The starting design is a helical minibinder of 94 residues, directed at a bacterial hotdog fold thioesterase. The prediction finds no settled way for it to sit on this target.

Target sequence: MELPQDEKIIAKSFEESSKGTAVENLGITIEAVDSEQIVLKMPITDKARQPYGLLHGGISMVLAETAASFHACWGIDLAKVYPVGIEINGSHVRSATEGMVRAKGTVIRRTRSIIVHQVDIILEETGQLLSTARVTNFYKKVEKEEG

Starting binder sequence: SEEEAAEHRRRLERLEALTIQLARRFSQGKNPEAAGMIERFGRGVIDVDPGRSLEDFAEALADIIIVQVEQRGVTDITEAEIRRIAGQALREVQ

A model of the two together, with the target as the first chain:
């Protein structure tokens, strides 16, 4: 069982890094995180809708990539390496017009060079899957000069 | 500097050659669909980290292939074979 203090520190880091970005503007918040998963929430507001009033599939992919890229930082010394998204593959399987969506990201595979997440976008009110994505992040070394 | 620019160009050419060699080995084997994946991921890695050594780049591509093969349920090639093929492609480019 992970300690509540660690979750609170990580959640605060998410909120601080999200300020002034599209993540904050869309109302994306973190609900849970541990070594194997992350859960984000986002309300379906007009900012998230496509012109016909449905949750925009592209916004679901923003949510999926945000979940995966943030979780990729778990246990990583960011002074030495950082994750860079190199692929996202998603399928949209149901539409929604209102409510709260949850993005549940789970680690599928972790290697020395990459981490892959499965991220499911779920309508909280019904439990229905709206979209599913696979996100690949590559760990790039922080550039530094050797003498 | 002109020397730094030449070194970067040679490095990029070797990374691209490695990507091509690895993709070719898969395009003519049992897993031709992997060739397109290798090309996309190879370009992606080169774009974000062009300074990576050939050895690290080959390892990253092998990792990506292994994961994608597992996710697609492909069973007619093993992780060991993928790493062996990546090693062969690496030696060909060096």
């Amino acid at each position: 069982m992970e300690l509540p203090q660690d979750e609170k520190i990580i959640a605060k880091s998410f909120e601080e890094s999200s300020k002034g970005t599209a993540v904050e503007n869309l109302g994306i918040t973190i609900e849970a995180v541990d070594s194997e998963q992350i859960v984000l929430k986002m309300p379906i507001t007009d900012k998230a809708r496509q012109p016909y009033g449905l949750l925009h599939g592209g916004i679901s992919m923003v949510l999926a990539e945000t979940a995966a890229s943030f979780h990729a930082c778990w246990g990583i010394d960011l002074a030495k390496v950082y994750p860079v998204g190199i692929e996202i593959n998603g399928s949209h399987v149901r539409s929604a017009t209102e409510g709260m969506v949850r993005a549940k990201g789970t680690v599928i595979r972790r290697t020395r060079s990459i981490i892959v997440h499965q991220v499911d976008i779920i309508l909280e009110e019904t439990g229905q899957l709206l979209s599913t994505a696979r996100v690949t992040n590559f760990y790039k070394k922080v550039e530094k000069e050797e003498g | 500097s002109e020397e730094e620019a030449a070194e970067h160009r040679r490095r990029l050419e070797r990374l691209e050659a490695l990507t091509i060699q690895l993709a070719r080995r898969f395009s003519q084997g049992k897993n031709p669909e992997a060739a397109g994946m290798i090309e996309r991921f190879g370009r992606g890695v080169i774009d974000v980290d062009p300074g990576r050594s050939l050895e690290d780049f080959a390892e990253a591509l092998a990792d990506i292939i292994i994961v994608q093969v597992e996710q697609r349920g492909v069973t007619d090639i093993t992780e060991a074979e993928i790493r062996r093929i990546a090693g062969q492609a690496l030696r060909e480019v060096q």

All structures and effects here come from computed predictions of the interface, not from measurement. Each mutant is made from, and compared with, the best design so far, called the working design.

The first mutant carries Thr78→Ser in a binder loop, where the threonine has no assignable target partner. Predicted binding is essentially unchanged. Removing a methyl group leaves the binder's placement as uncertain as before, and the swap is not kept.

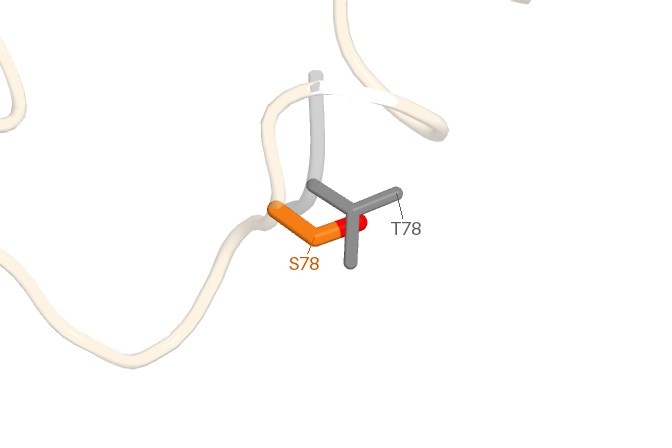
Thr78→Ser, with the old side chain gray and the new one orange; target residues, blue in the close-ups, are too distant to appear here. Throughout, dashed lines are the polar contacts of just the one model drawn; the text goes by what most predictions agree on, which may be fewer bonds.

Glu70→Leu replaces an acid on the binder's third helix, also without a defined contact, with a hydrophobic side chain. The mutant comes out level in the prediction. It still has no reliable position on the target, and the starting sequence remains the working design.

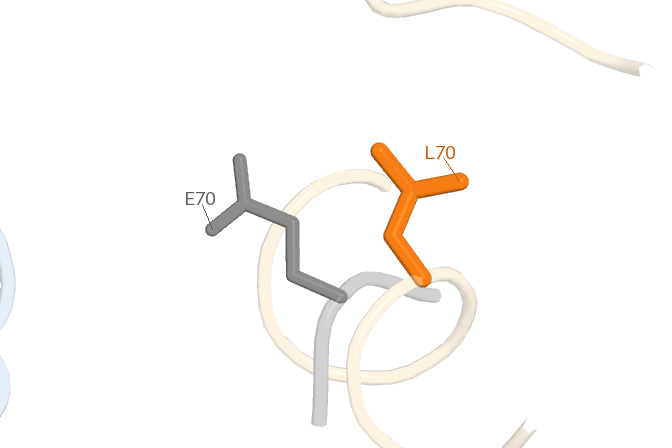
Glu70→Leu, with the old binder laid onto the new pose and no target residue near enough to draw.

Next door, Gln71→Asn shortens an amide side chain whose partners are likewise unknown. This swap is computed to be unfavorable and is dropped. Neither version docks in a dependable way, so contacts cannot explain the difference.

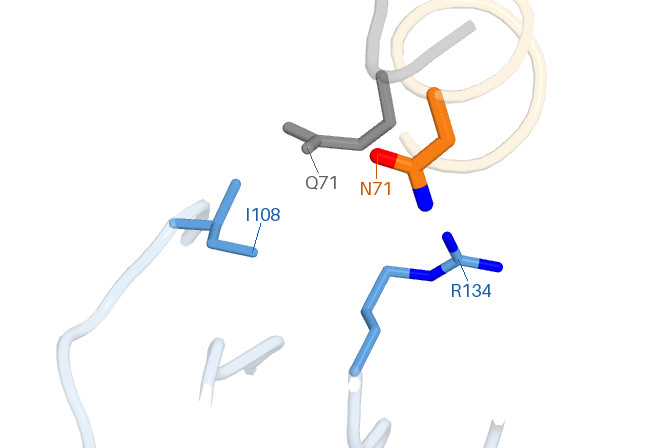
Gln71→Asn, shown with target Ile108 and Arg134.

On the second helix, Val45→Ala trims a hydrophobic residue with no established contact. Predicted affinity stays about where it was, and valine is retained. With the binder still unplaced, the result says little about what this position would need in a formed interface.

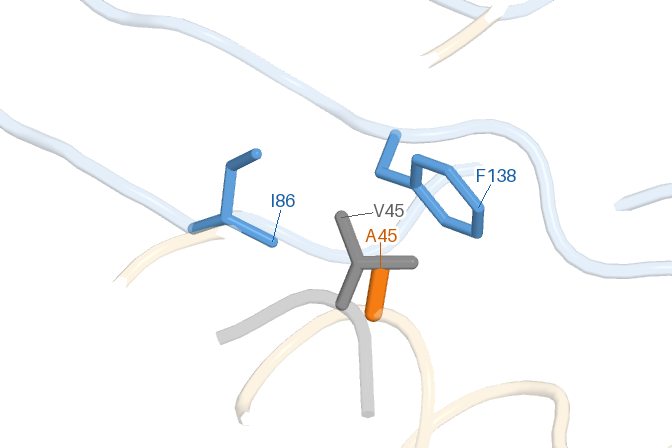
Val45→Ala, shown with target Ile86 and Phe138.

Ile66→Val takes one carbon from a third-helix residue that also has no identifiable partner. The mutant comes out ahead in the prediction and becomes the working design. The binder now adopts a defined pose against the target's strands and an adjoining loop. Val66 itself only grazes target Arg109, too little to explain the gain, so the effect may be indirect, perhaps through how the helix settles.

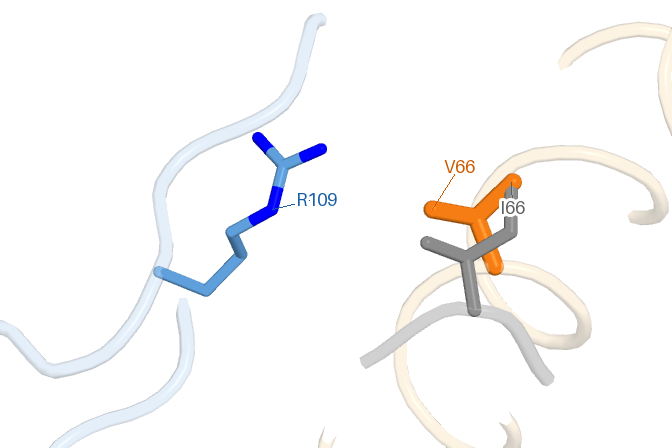
Ile66→Val, shown with target Arg109.

Arg52→Ile alters a binder loop residue that rests against target Phe138 and hydrogen bonds to the backbone of target Tyr139. Predicted affinity rises sharply, and the swap is carried forward. Ile52 keeps the Phe138 contact without the hydrogen bond. Elsewhere, binder Val48 gains contact with target Ile86, while binder Met37 leaves target Glu87 and binder Phe41 leaves Phe138. A compact hydrocarbon probably suits the surroundings of this aromatic ring better than a long, charged side chain.

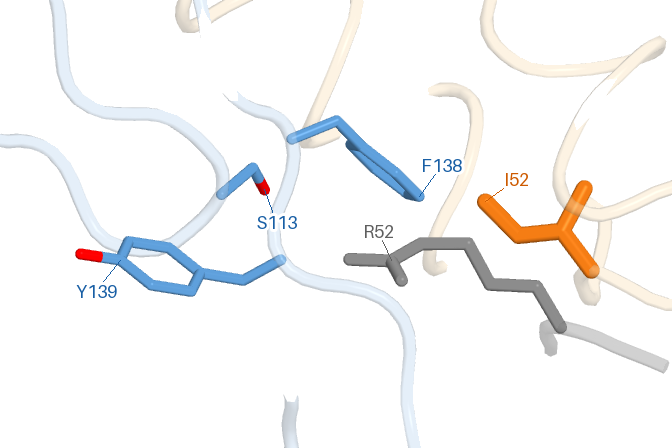
Arg52→Ile, shown with target Ser113, Phe138 and Tyr139.

Val67→Lys changes a third-helix residue that lies against target Arg109. The result is a far poorer predicted binder, and valine stays. The complex no longer has a dependable arrangement, plausibly because the lysine brings a positive charge up to the positive arginine.

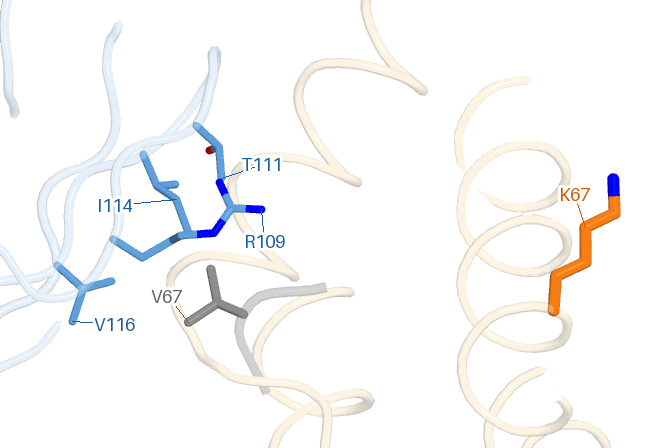
Val67→Lys laid onto the earlier design's pose, with target Arg109, Thr111, Ile114 and Val116.

Glu59→Tyr/Asp63→Leu replaces two acids on the third helix. Glu59 forms a salt bridge with target Arg112, while Asp63 hydrogen bonds to target Thr111 and Ser113, including the serine's backbone, and touches Ile114. Predicted binding is greatly reduced, and the pair is discarded. The binder again loses its defined placement. Loss of the polar attachments to the target loop is the likely cause, though this mutant cannot separate the two swaps.

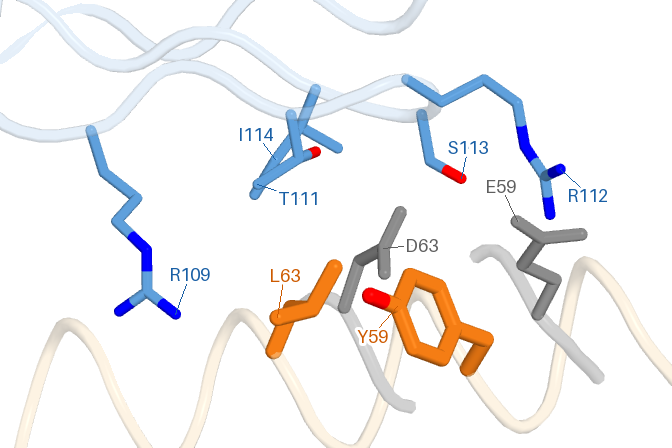
Glu59→Tyr/Asp63→Leu, shown with target Arg109, Thr111, Arg112, Ser113 and Ile114.

Val67→Trp puts a large aromatic group in place of the valine that meets target Arg109. It comes out behind in the prediction and is not adopted. The tryptophan reaches target Ile108, Arg109 and Val116, but binder Ile64 parts from target Ile114, and binder Glu79 loses a salt bridge to Arg109. The bulky ring seems to win its own contacts at the expense of the surrounding fit.

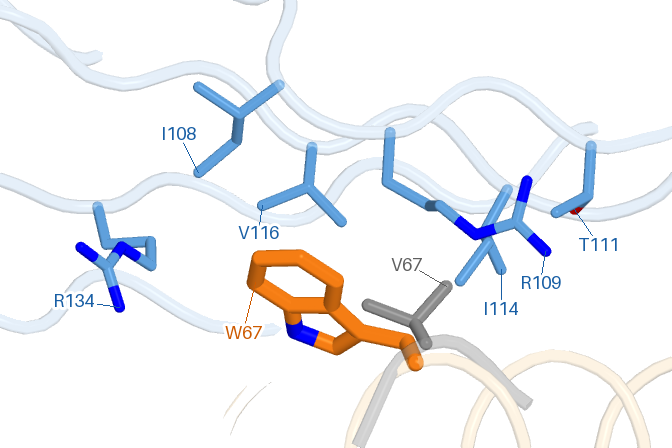
Val67→Trp, shown with target Ile108, Arg109, Thr111, Ile114, Val116 and Arg134.

Glu59→Lys reverses the charge of the binder residue paired with target Arg112. Predicted binding holds roughly steady, so the working design keeps its glutamate. The lysine makes no salt bridge and only brushes target Ser113. That bridge therefore appears dispensable, as ion pairs exposed to water often are.

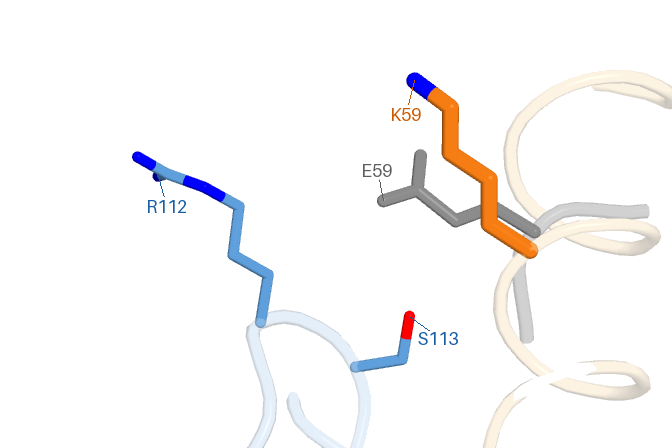
Glu59→Lys, shown with target Arg112 and Ser113.

Glu81→Asp shortens an acid on the fourth helix that has no lasting contact with the target. The swap is computed to be neutral and is left out. Aspartate finds no steady partner either, as expected for a conservative change away from the interface.

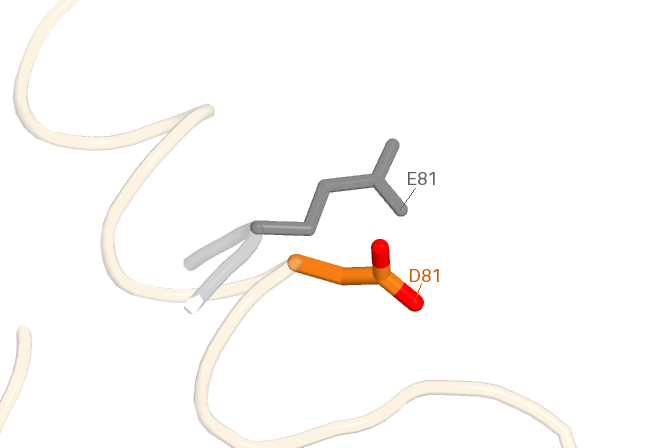
Glu81→Asp, with no target residue close enough to be drawn.

Val45→Arg revisits the second helix, where the valine now sits against target Phe138. Predicted affinity falls steeply, and the mutant is set aside. No reliable pose remains, which suggests that a long, charged side chain cannot be accommodated on this hydrophobic patch. Alanine makes little difference at this position earlier, but it is small and nonpolar, and that comparison involves a binder with no settled pose to lose.

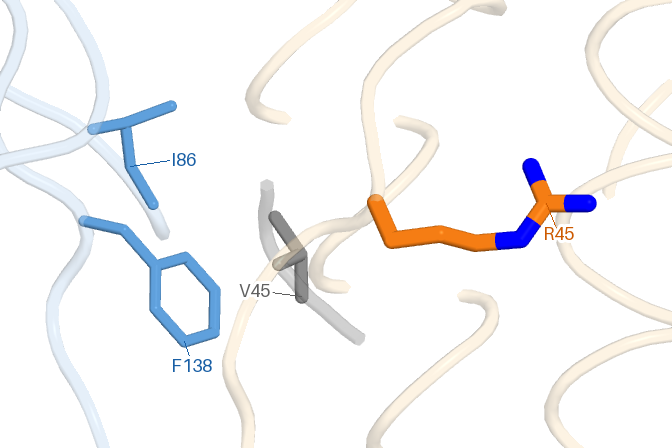
Val45→Arg laid onto the earlier design's pose, with target Ile86 and Phe138.

Asp63→Thr changes only the binder aspartate that hydrogen bonds to target Thr111 and Ser113. This is computed to be strongly unfavorable, and aspartate stays. Threonine touches target Arg109, Thr111 and Ile114 but makes none of those hydrogen bonds. Binder Glu59 bonds to Thr111 and Ser113 instead, giving up its salt bridge to target Arg112. The loop appears to need a carboxylate delivered from position 63, which would also account for the earlier double mutant containing Leu63.

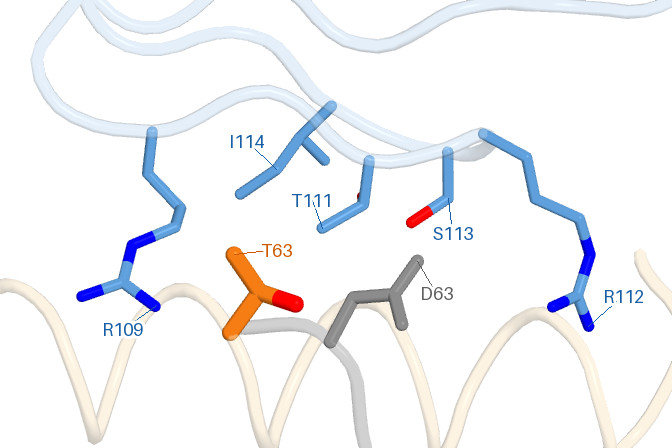
Asp63→Thr, shown with target Arg109, Thr111, Arg112, Ser113 and Ile114.

Arg25→Glu/Gln71→Ala combines swaps on the first and third helices. Arg25 has no persistent target contact, whereas Gln71 lies against target Arg134 and hydrogen bonds to it. The mutant is a poorer predicted binder and goes no further. Glu25 remains without a partner and Ala71 scarcely reaches Arg134, although binder Met37 and Phe41 pick up target Glu87 and Thr136, respectively. Losing the glutamine's reach is a plausible cause, consistent with the asparagine result, but the charge reversal at position 25 may contribute.

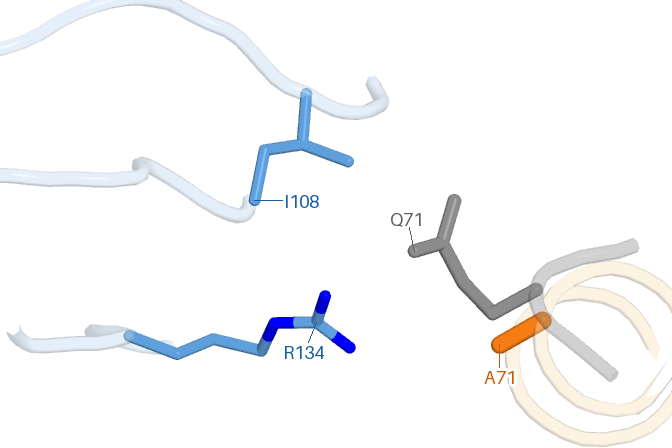
Gln71→Ala, shown with target Ile108 and Arg134.

Gly44→Ser adds a small side chain where the second helix only skims target Ile86. The prediction puts it about even with the working design, which is retained. Serine makes fuller contact with Ile86, binder Phe41 shifts from target Ile114 to Glu87, and binder Val67 picks up Ile114. These gains and losses may simply cancel.

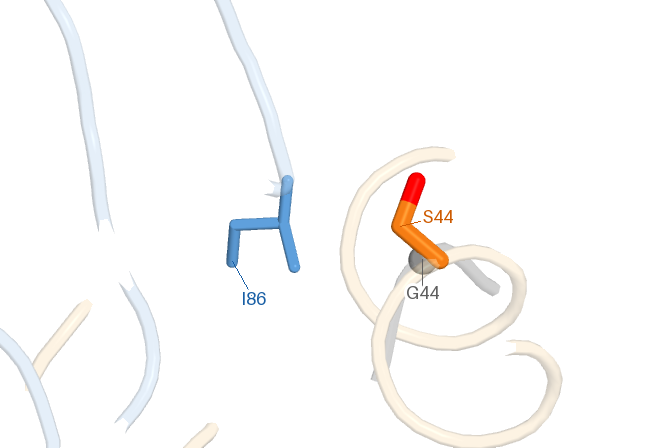
Gly44→Ser, shown with target Ile86.

Gly44→Ala/Val67→Asp changes both the glycine near target Ile86 and the valine against target Arg109. Predicted binding is improved, and both swaps enter the working design. Ala44 rests on Ile86, and Asp67 forms salt bridges with target Arg109 and Arg134. Binder Phe41 again moves from target Ile114 to Glu87, binder Glu59 lies less closely against target Arg112, and binder Asp63 loses its bond to the backbone of target Ser113. An acid between two arginines is an appealing explanation, given how lysine fares there, but the alanine may share the credit.

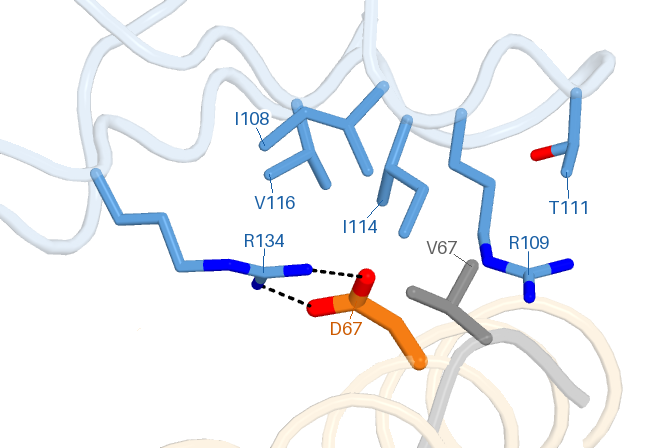
Val67→Asp, shown with target Ile108, Arg109, Thr111, Ile114, Val116 and Arg134.

Asp67→Asn replaces the acid bridging target Arg109 and Arg134 with a neutral amide of nearly the same shape. The mutant comes out far behind in the prediction, so Asp67 is kept. Asparagine touches target Arg109 and Val116, but both salt bridges are gone. Because binder Ala44 is still present, this comparison isolates position 67 and points to its negative charge as the important feature.

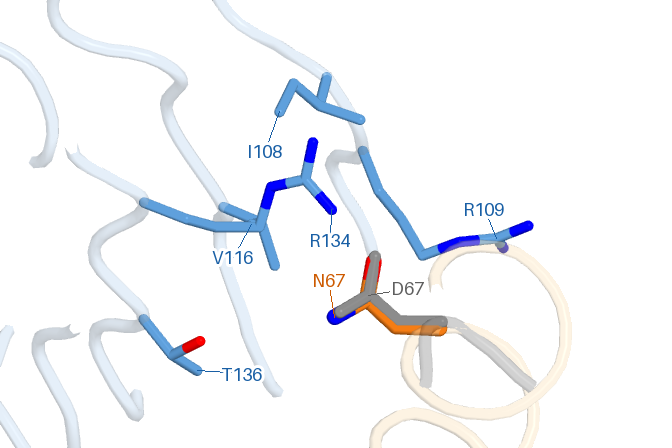
Asp67→Asn, shown with target Ile108, Arg109, Val116, Arg134 and Thr136.

Ile64→Arg/Glu70→Gln alters two third-helix residues: the isoleucine contacts target Ile114, and the glutamate forms a salt bridge with target Arg109. Predicted affinity falls, and neither swap is kept. Arg64 pairs with target Glu87, while Gln70 holds Arg109 through a hydrogen bond and close contact. Binder Phe41 returns from Glu87 to Ile114 and binder Asp63 regains the backbone of target Ser113, but binder Ala44 and Ala60 lose target Ile86 and Phe138, respectively. The new polar contacts probably do not repay the lost hydrophobic packing and the lost charge at position 70, though the share of each swap is unknown.

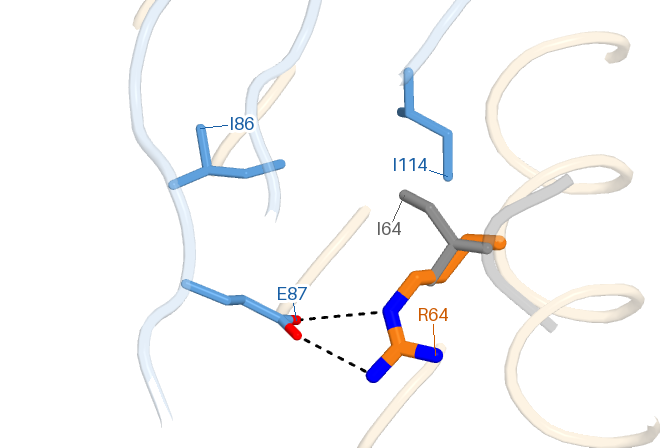
Ile64→Arg, shown with target Ile86, Glu87 and Ile114.

The best design overall is Gly44→Ala/Arg52→Ile/Ile66→Val/Val67→Asp. It is a far better predicted binder than the starting design, and its interface is modelled with confidence.

Final binder sequence: SEEEAAEHRRRLERLEALTIQLARRFSQGKNPEAAGMIERFGRAVIDVDPGISLEDFAEALADIIVDQVEQRGVTDITEAEIRRIAGQALREVQ

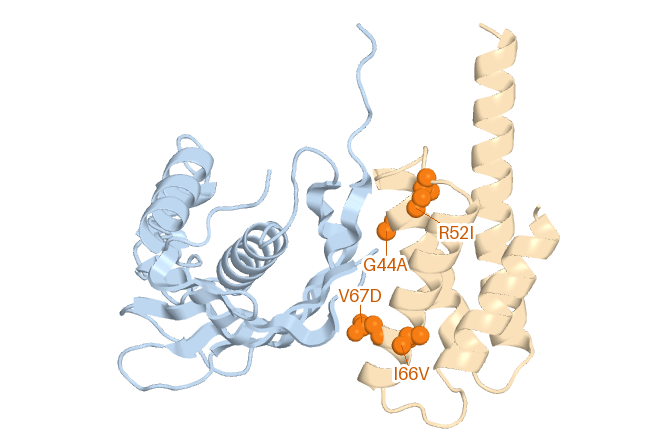
The whole final complex, with the target pale blue, the binder pale orange and the side chains that differ from the start as orange spheres.

Against this target, the predictions favor a binder that combines a hydrophobic patch with an acidic stripe. The hydrophobic patch covers the target's strand residues Val84, Ile86, Ile114 and Phe138, using binder Phe41, Ala44, Val45 and Val48 on the second helix, Ile52 in the following loop, and Ala60 and Ile64 on the third helix. Nonpolar side chains suit this region. Arginine does much worse than a branched hydrocarbon at positions 45 and 52, and the double mutant with arginine at 64 also falls behind.

The acidic stripe runs along the binder's third helix. Its best-supported members are Asp63, which hydrogen bonds to the target loop at Thr111, and Asp67, which pairs with target Arg109 and Arg134. Binder Glu70 also meets Arg109, and position 71 appears to benefit from the full length of glutamine beside Arg134. Further back along the helix, binder Asp56 pairs with target Arg112 and Lys141 but is untested, while Glu59 tolerates a charge reversal. The predictions argue against replacing the carboxylate at 63, against a positive, bulky or neutral amide side chain at 67, and against taking added contacts as a gain when they displace the packing around them.